# Substitutions at a nanobody interface with a Bacillaceae histidine kinase

This site poses a problem of mixed chemistry: helical leucines and methionines lie close to acidic and basic side chains, so a binder must cover nonpolar surface while accommodating charge. The target is a histidine kinase from Bacillaceae, possibly just one domain, and the binder is a nanobody. Every structure and outcome here is predicted, and none is measured.

Target sequence: MEQRLEELREQLAPLCRSKAEEMALWGYDQVDPDLIWKVAAEDVRKKRTLKIHQVANAILSMKPNRLMDYLMKEMYRKK

Starting nanobody: QVQLVESGGGLVQAGASLRLSCAASGSIDSDGVLAMGWYRQAPGKQRELVAAIFSLGSGPNYADSVKGRFTISRDRAKNMVYLQMNSLKPEDTAVYYCNFLPREGGLFEQSWGQGTQVTVSS

The two are predicted to dock like this:
């Protein structure tokens, strides 16, 4: 799972950059492509099949409220 | 590299107020901080998140046990975060810690400060 996700990260890096620019246009300029990737990767880890179009769709459909949910989880994350 | 220094604790009676302060020094990029939080740890219990403030979104988040009594705020210019604690109860007795969620990495797991003791007597 993690090895496949890392392969996809490089392939989808341009899409993460584009999404981060989209978030900045909506006033979320603290969002960078790495955060976009981390959130998208969490969304697709629940699936057992990691096809590139599924990960791309997770990135494209991501909205600010999903980012906030992710950040809240990170504040509760244990060691 | 990052030092977190909590202050403002003390021994107070139930119903009193205290204001905690948190300073972060070292290599923290204040423009890259996504969230800040206050945590507390009572004897024999695990550290729990009490209040969080985000660089994104519509407002702070609080634990149910402190809603309406505690207020978190941030001074970006000074890289400071505060916790105003009103109507203190004996159940609020704990060591209070702050931490930051940077854009990269997680909370500063190995850089927790010493904390500041809050003791509320009945």
């Amino acid at each position: 799972m993690e090895q496949r996700l890392e392969e996809l990260r490089e392939q989808l890096a341009p899409l993460c950059r584009s999404k981060a620019e989209e978030m900045a246009l909506w006033g979320y300029d603290q969002v960078d492509p790495d955060l976009i990737w981390k959130v998208a990767a969490e969304d697709v880890r629940k699936k057992r099949t990691l096809k590139i179009h599924q990960v791309a769709n997770a990135i494209l459909s991501m909205k600010p409220n999903r980012l906030m949910d992710y950040l809240m989880k990170e504040m509760y994350r244990k060691k | 590299q990052v030092q977190l220094v909590e202050s403002g604790g003390g021994l107070v009676q139930a119903g009193a107020s205290l204001r905690l302060s948190c300073a972060a020094s070292g290599s923290i990029d204040s423009d890259g901080v996504l969230a800040m939080g206050w945590y507390r740890q009572a004897p024999g219990k695990q550290r729990e998140l009490v209040a969080a403030i985000f660089s994104l979104g519509s407002g702070p988040n609080y634990a149910d046990s402190v809603k309406g009594r505690f207020t978190i705020s941030r001074d970006r210019a000074k890289n400071m975060v505060y916790l105003q604690m009103n109507s203190l109860k004996p159940e609020d007795t704990a060591v209070y810690y702050c931490n930051f969620l940077p854009r990269e990495g997680g909370l500063f797991e190995q850089s927790w400060g010493q904390g500041t003791q809050v003791t509320v007597s009945s």

Numbering is sequential along each chain, rather than by an antibody scheme. Substituted residues are always the nanobody's, and the partners they touch are the target's. Each round modifies the current lead, initially the starting nanobody.

## Round 1: Asp31 to Asn, Gly57 to Lys, Asn61 to Ile

Asp31 in CDR1 grazes Gln30. In CDR2, Gly57 skims Tyr28 and Met68, while Asn61 rests on Met72. The variant ranks lower and yields no reliable complex. Lysine may fit poorly so near the target, but the three effects cannot be separated.

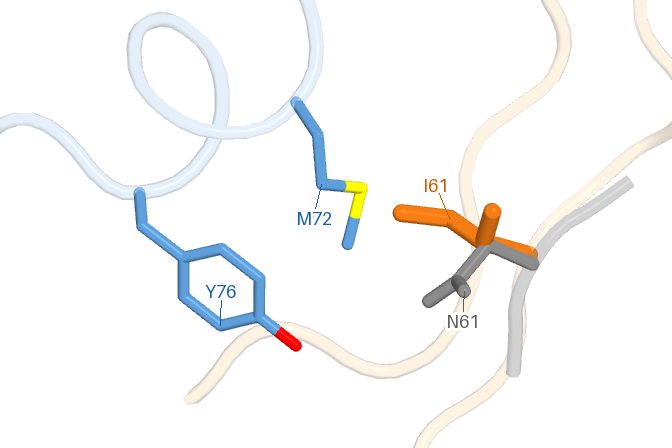
Asn61 to Ile, overlaid on the earlier pose near Met72 and Tyr76, with the old side chain gray, the new one orange and target residues blue. Throughout, dashed lines are the polar contacts of just the one model drawn; a bond that most other predictions lack is treated as absent in the text.

## Round 2: Gly32 to Tyr

Gly32 in CDR1 has no consistent partner. The substitution is predicted to be neutral. Tyrosine finds no partner either, while the nanobody's Arg103 trades its salt bridge with target Asp32 for packing and a backbone hydrogen bond at Gln30.

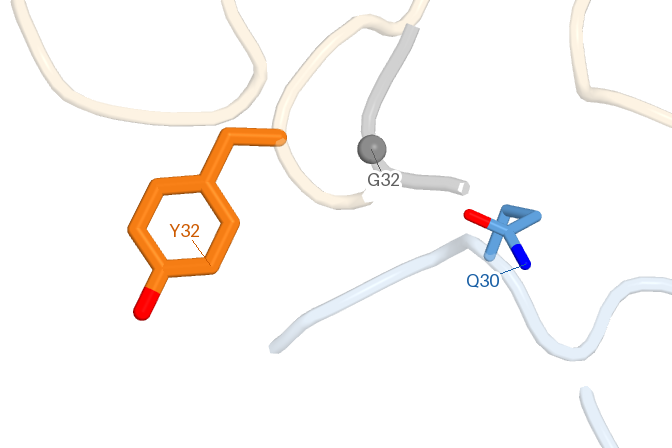
Gly32 to Tyr, with target Gln30.

## Round 3: Asp31 to Ile, Leu56 to Glu, Gly57 to Asn

Leu56 in CDR2 lies against Gln30, and the other two residues touch the target only lightly. The predicted effect is negative, with no dependable pose. One possible cause is the cost of placing a carboxylate near target Asp29 and Val31.

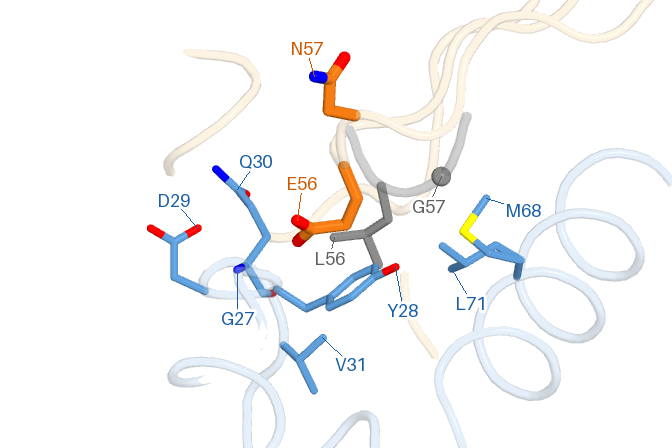
Leu56 to Glu and Gly57 to Asn, overlaid on the earlier pose near target residues 27–31, Met68 and Leu71.

## Round 4: Leu34 to Ala, Asn61 to Asp, Glu104 to Tyr

Leu34 in CDR1 meets Leu71, Asn61 meets Met72, and Glu104 in CDR3 brushes Lys38. This is a predicted loss, and the binding geometry becomes uncertain. Shortening the leucine and putting charge beside methionine could both weaken nonpolar packing.

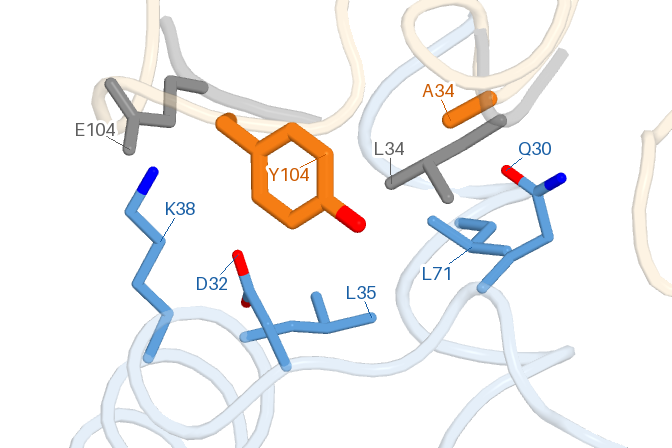
Leu34 to Ala and Glu104 to Tyr, overlaid on the earlier pose near target Asp32, Leu35, Lys38 and Leu71.

## Round 5: Gly37 to Asp, Arg103 to Lys

Gly37 in CDR1 just reaches Met75, and Arg103 in CDR3 forms a salt bridge with Asp32. The pair ranks lower, without a trustworthy pose. Since lysine preserves the charge, aspartate beside a nonpolar methionine is the likelier problem.

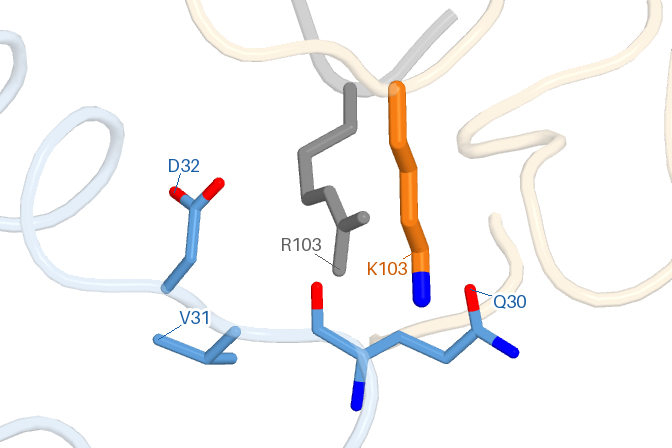
Arg103 to Lys, overlaid on the earlier pose near target Gln30, Val31 and Asp32.

## Round 6: Ala35 to Trp

Ala35 in CDR1 sits against Met75. Tryptophan is predicted to be deleterious, and no convincing complex forms. A space that suits a methyl group probably cannot hold an indole ring.

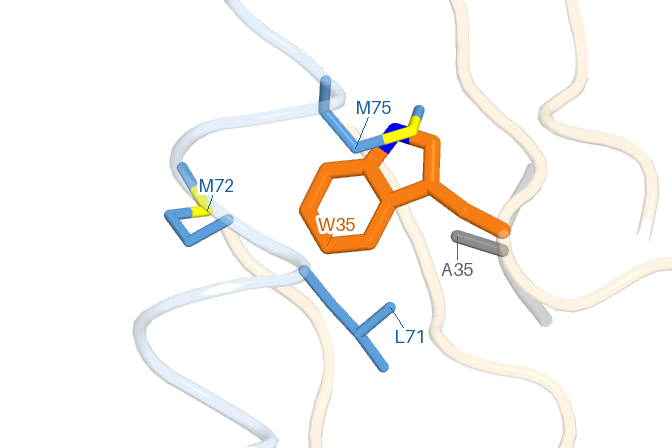
Ala35 to Trp, overlaid on the earlier pose near target Leu71, Met72 and Met75.

## Round 7: Asp31 to Asn, Leu56 to Tyr, Phe108 to Val

Asp31 grazes Gln30, Leu56 leans on it, and Phe108 in CDR3 has no regular contact. The result is a predicted gain, and all three carry forward. Tyr56 reaches Tyr28, Val31 and Leu71 and hydrogen-bonds to the Gln30 backbone. Asn31 and Val108 have no stable partners, so the ring's broader coverage is the plausible, though unisolated, cause.

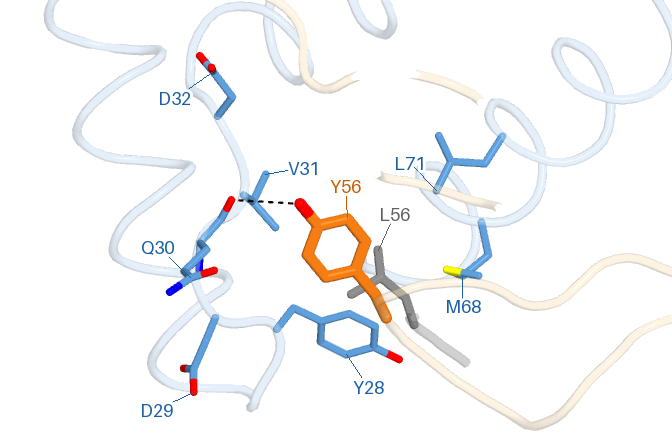
Leu56 to Tyr, with target Tyr28, Gln30, Val31 and Leu71.

## Round 8: Arg103 to Met

Arg103 is paired with Asp32. The methionine variant ranks higher and becomes the current lead. Met103 lies along Asp32, Asp34 and Leu35, and its backbone hydrogen-bonds to Lys38. The nanobody's Tyr56 shifts from Leu71 to Leu35, and its Leu107 contacts Met75. Close packing apparently outweighs a salt bridge whose energy water would partly offset.

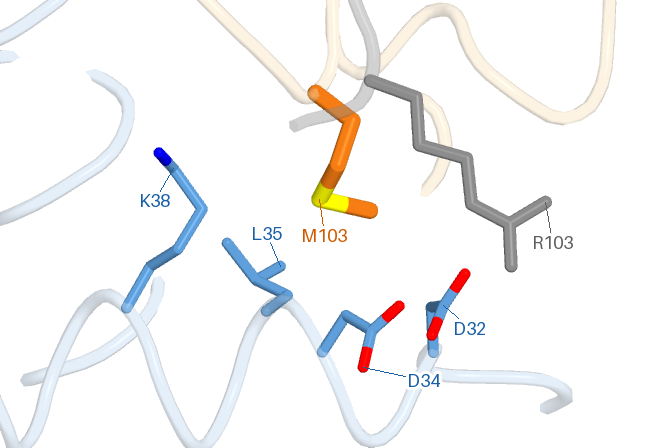
Arg103 to Met, with the old binder overlaid on the new pose near target Asp32, Asp34, Leu35 and Lys38.

## Round 9: Val33 to Ile, Tyr56 to Ile, Gly57 to Asp

Val33 in CDR1 has no lasting contact, Tyr56 covers Tyr28, Val31 and Leu35, and Gly57 skims Tyr28 and Met68. The predicted effect is negative. Ile33 stays unengaged, Ile56 contacts Val31, Leu67, Met68 and Leu71, and Asp57 presses on Met68. Losing the ring and placing charge against methionine may both cost something.

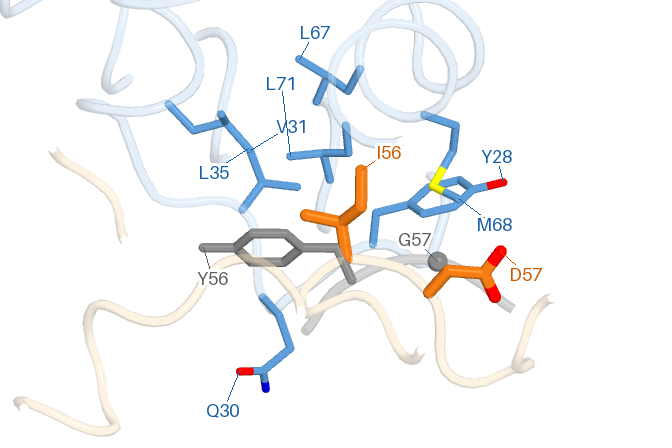
Tyr56 to Ile and Gly57 to Asp, with target Tyr28, Val31, Leu35, Leu67, Met68 and Leu71.

## Round 10: Gly37 to Gln, Phe54 to Leu, Leu101 to Arg

All three border Met75: Gly37 faintly, Phe54 in CDR2 while also covering Met68, Leu71 and Met72, and Leu101 in CDR3 while touching Glu74. A large predicted loss follows, with no credible pose. Together they probably disrupt the nonpolar pocket around Met75.

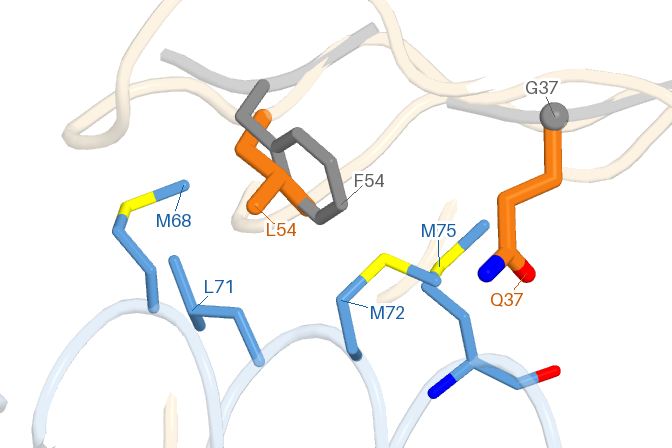
Phe54 to Leu and Gly37 to Gln, overlaid on the earlier pose near target Met68, Leu71, Met72 and Met75.

## Round 11: Val33 to Ile

Val33 has no persistent partner. The ranking is essentially unchanged, so valine stays. Isoleucine also misses the target, suggesting that the loss in round 9 comes from positions 56 or 57.

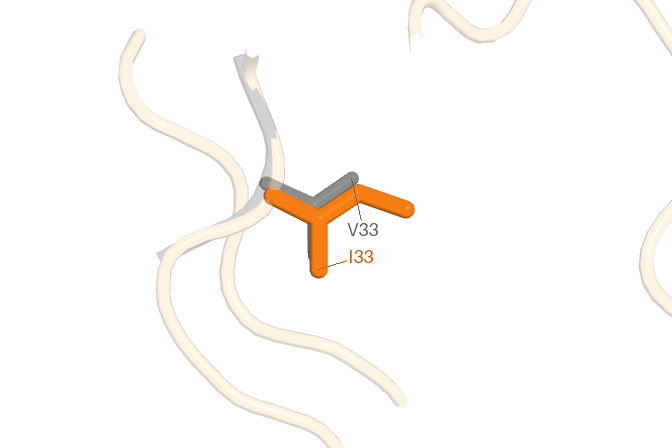
Val33 to Ile, with no target residue close enough to draw.

## Round 12: Asn61 to Ile, Pro102 to Tyr, Gln110 to Asp

Asn61 rests on Met72, while Pro102 and Gln110 in CDR3 lack regular contacts. The combination gives a large predicted gain and becomes the current lead. Ile61 meets Tyr76, but Tyr102 and Asp110 show no firm contact here. Elsewhere on the nanobody, Tyr56 returns from Leu35 to Leu71 and the Gly106 backbone hydrogen-bonds to Arg9, while Met103 loses its Lys38 bond and Leu107 leaves Met75.

Isoleucine against an aromatic ring is sensible chemistry, but these contacts do not fully explain the gain. Ile61 also features in the round 1 loss, so context matters.

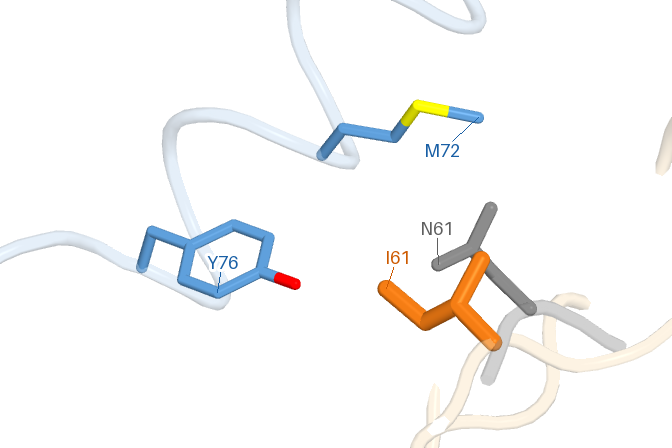
Asn61 to Ile, with target Met72 and Tyr76.

## Round 13: Leu34 to Thr, Asn99 to Arg, Gly106 to Asp

Leu34 spans Leu35 and Leu71. In CDR3, Asn99 brushes Met75 and Gly106 bonds to Arg9. The variant ranks far lower, and its pose shifts. Thr34 retains only Leu71, Arg99 hydrogen-bonds to the Glu74 backbone, and Asp106 pairs with Arg9 but approaches Glu6. Lost packing and like-charge repulsion may outweigh the new polar bonds.

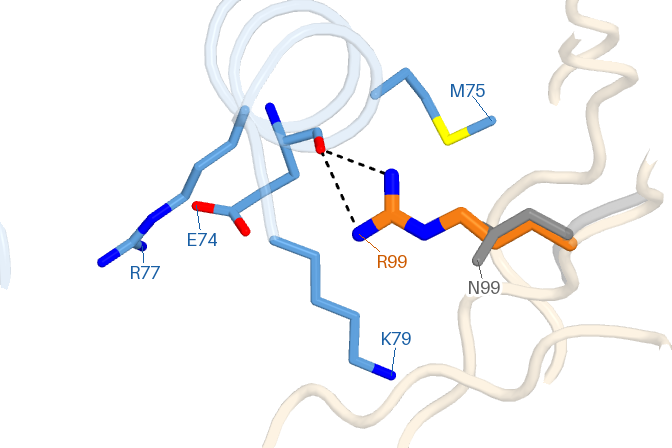
Asn99 to Arg, with target Glu74, Met75, Arg77 and Lys79.

## Round 14: Phe54 to Leu, Gly57 to Ser

Phe54 covers Met68, Leu71, Met72 and Met75, and Gly57 skims Tyr28 and Met68. The pair is predicted to be deleterious. Leu54 keeps only Leu71 and Met72, while Ser57 grazes Met68. The nanobody's Tyr56 and Ile61 pick up Met68 and Met72 respectively, but this seemingly cannot replace a flat ring among the methionines.

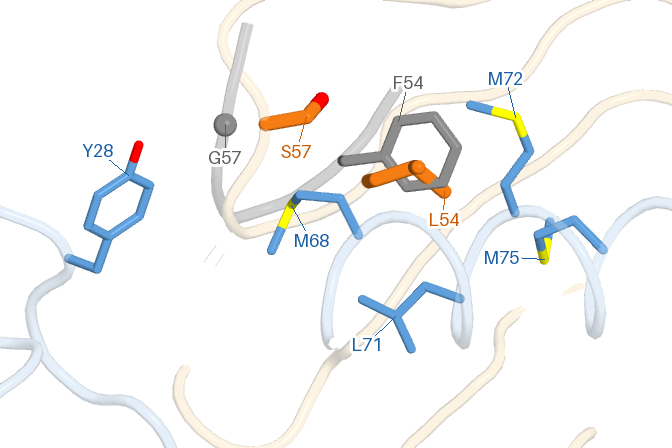
Phe54 to Leu and Gly57 to Ser, with target Tyr28, Met68, Leu71, Met72 and Met75.

## Round 15: Leu34 to Asn

Leu34 lies against Leu35 and Leu71. The predicted effect is strongly negative, leaving no reliable pose. Asparagine is close to leucine in size but polar, which suggests that this position needs hydrocarbon, consistent with the losses involving alanine and threonine.

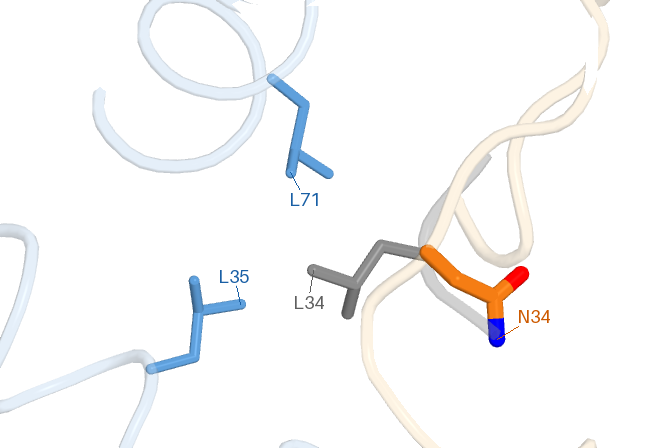
Leu34 to Asn, overlaid on the earlier pose near target Leu35 and Leu71.

## Round 16: Tyr56 to Ile, Glu104 to Phe, Val108 to Leu

Tyr56 contacts Tyr28, Val31 and Leu71, Glu104 is unengaged, and Val108 brushes Leu35, Lys38 and Tyr70. This design ranks lower. Ile56 exchanges Val31 for Leu67, Phe104 finds no partner, and Leu108 settles against Lys38, Tyr70 and Glu74. Removing the ring is again a plausible cause, as is leaving phenylalanine exposed.

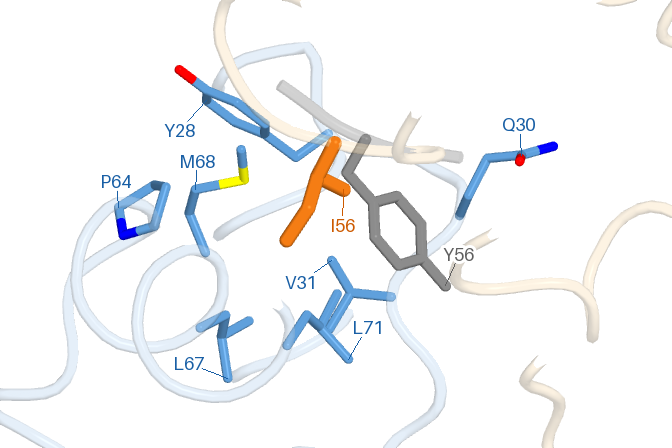
Tyr56 to Ile, with target Tyr28, Val31, Leu67 and Leu71.

## Round 17: Pro60 to Thr, Leu107 to Glu

Neither Pro60 in CDR2 nor Leu107 in CDR3 holds a contact in the current lead. The pair is predicted to be beneficial, and both are kept. Glu107 forms salt bridges with Arg9 and Lys38, while Thr60 stays clear of the target. Charge complementarity is the likely reason, though threonine could contribute indirectly.

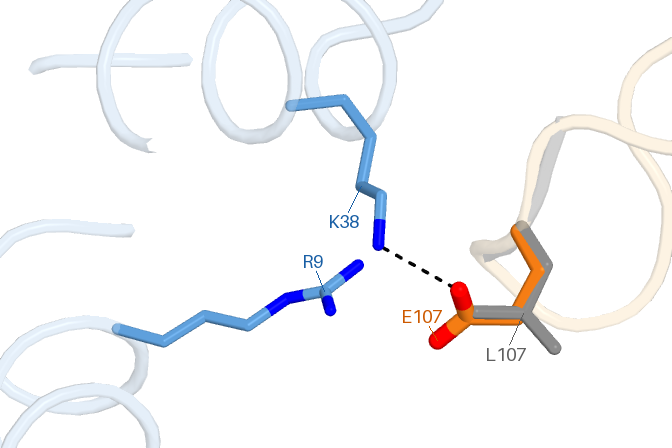
Leu107 to Glu, with target Arg9 and Lys38.

## Round 18: Ala35 to Gly, Leu101 to Trp

Ala35 touches Met75, and Leu101 touches Glu74 and Met75. The outcome is a large predicted loss. Gly35 loses contact, while Trp101 spreads over Leu71, Glu74, Met75 and Lys78. The nanobody's Leu49 and Ala52 now reach Met75, but its Tyr39 stops packing there and its Val108 leaves Lys38. The added bulk and missing methyl probably disturb a closely fitted pocket.

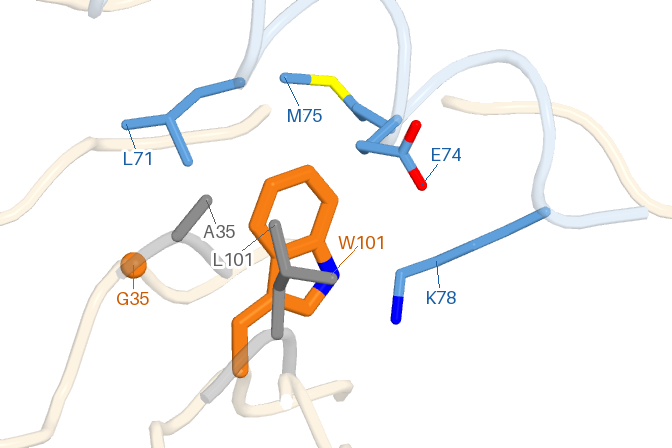
Leu101 to Trp and Ala35 to Gly, with target Leu71, Glu74, Met75 and Lys78.

## Round 19: Tyr56 to Ile, Thr60 to Pro, Asp110 to His

Tyr56 covers Tyr28, Val31 and Leu71, Thr60 is unengaged, and Asp110 by now forms a salt bridge with Lys78. The variant ranks far lower. Ile56 leaves Tyr28 and adds Gln30, Leu67 and Met68, Pro60 touches nothing consistently, and His110 bonds to the Glu74 backbone. The nanobody's Tyr39 and Asn99 release Lys78, and its Gly106 releases Arg9. Losing both the ring and the charge pair may explain the drop.

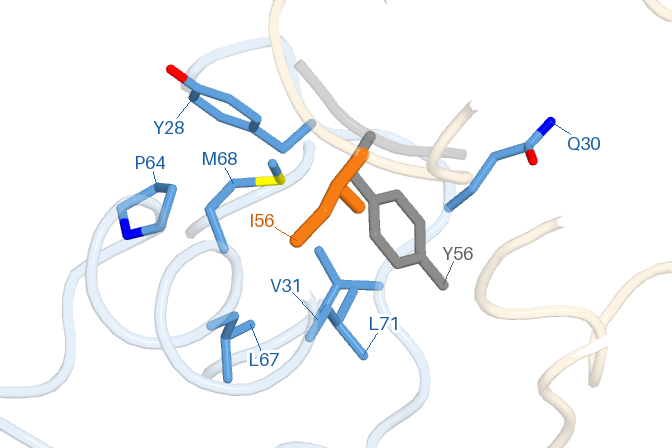
Tyr56 to Ile, with target Tyr28, Gln30, Val31, Leu67, Met68 and Leu71.

## What this target wants from a binder

The best design is the round 17 lead, which ranks far above the start and has a confidently predicted interface. It carries Asn31, Tyr56, Thr60, Ile61, Tyr102, Met103, Glu107, Val108 and Asp110.

Its sequence: QVQLVESGGGLVQAGASLRLSCAASGSIDSNGVLAMGWYRQAPGKQRELVAAIFSYGSGTIYADSVKGRFTISRDRAKNMVYLQMNSLKPEDTAVYYCNFLYMEGGEVEDSWGQGTQVTVSS

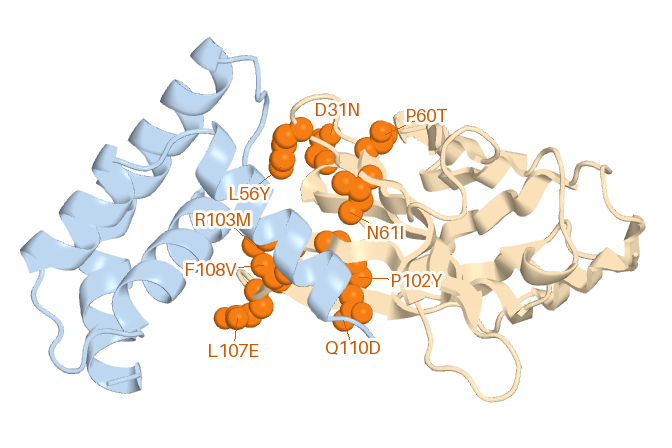
The final complex, with the target pale blue, the binder pale orange and side chains that differ from the start as orange spheres.

The predictions favor a snug nonpolar core over target Met68, Leu71, Met72 and Met75. On the nanobody, that means leucine at 34, a small alanine at 35, phenylalanine at 54 and leucine at 101, with framework Tyr39 hydrogen-bonding to the Met75 backbone. Around the core, they favor Tyr56 against target Tyr28 and Val31, Met103 along target Asp32, Asp34 and Leu35, and Ile61 beside framework Leu49 on target Tyr76.

At the rim, they favor acids facing the target's bases: Glu107 toward Arg9 and Lys38, and Asp110 toward Lys78. Only the changes at 34, 35 and 103 among these positions are tested alone, so the other preferences are less certain.

The predictions disfavor a polar residue at 34 and bulk at 35. Designs that replace the glycines at 37 or 57, remove the rings at 54 or 56, or put an acid at 106 near target Glu6 also rank lower, always alongside other changes. Extra contacts bring no predicted benefit in themselves when the fit around Met75 is disturbed.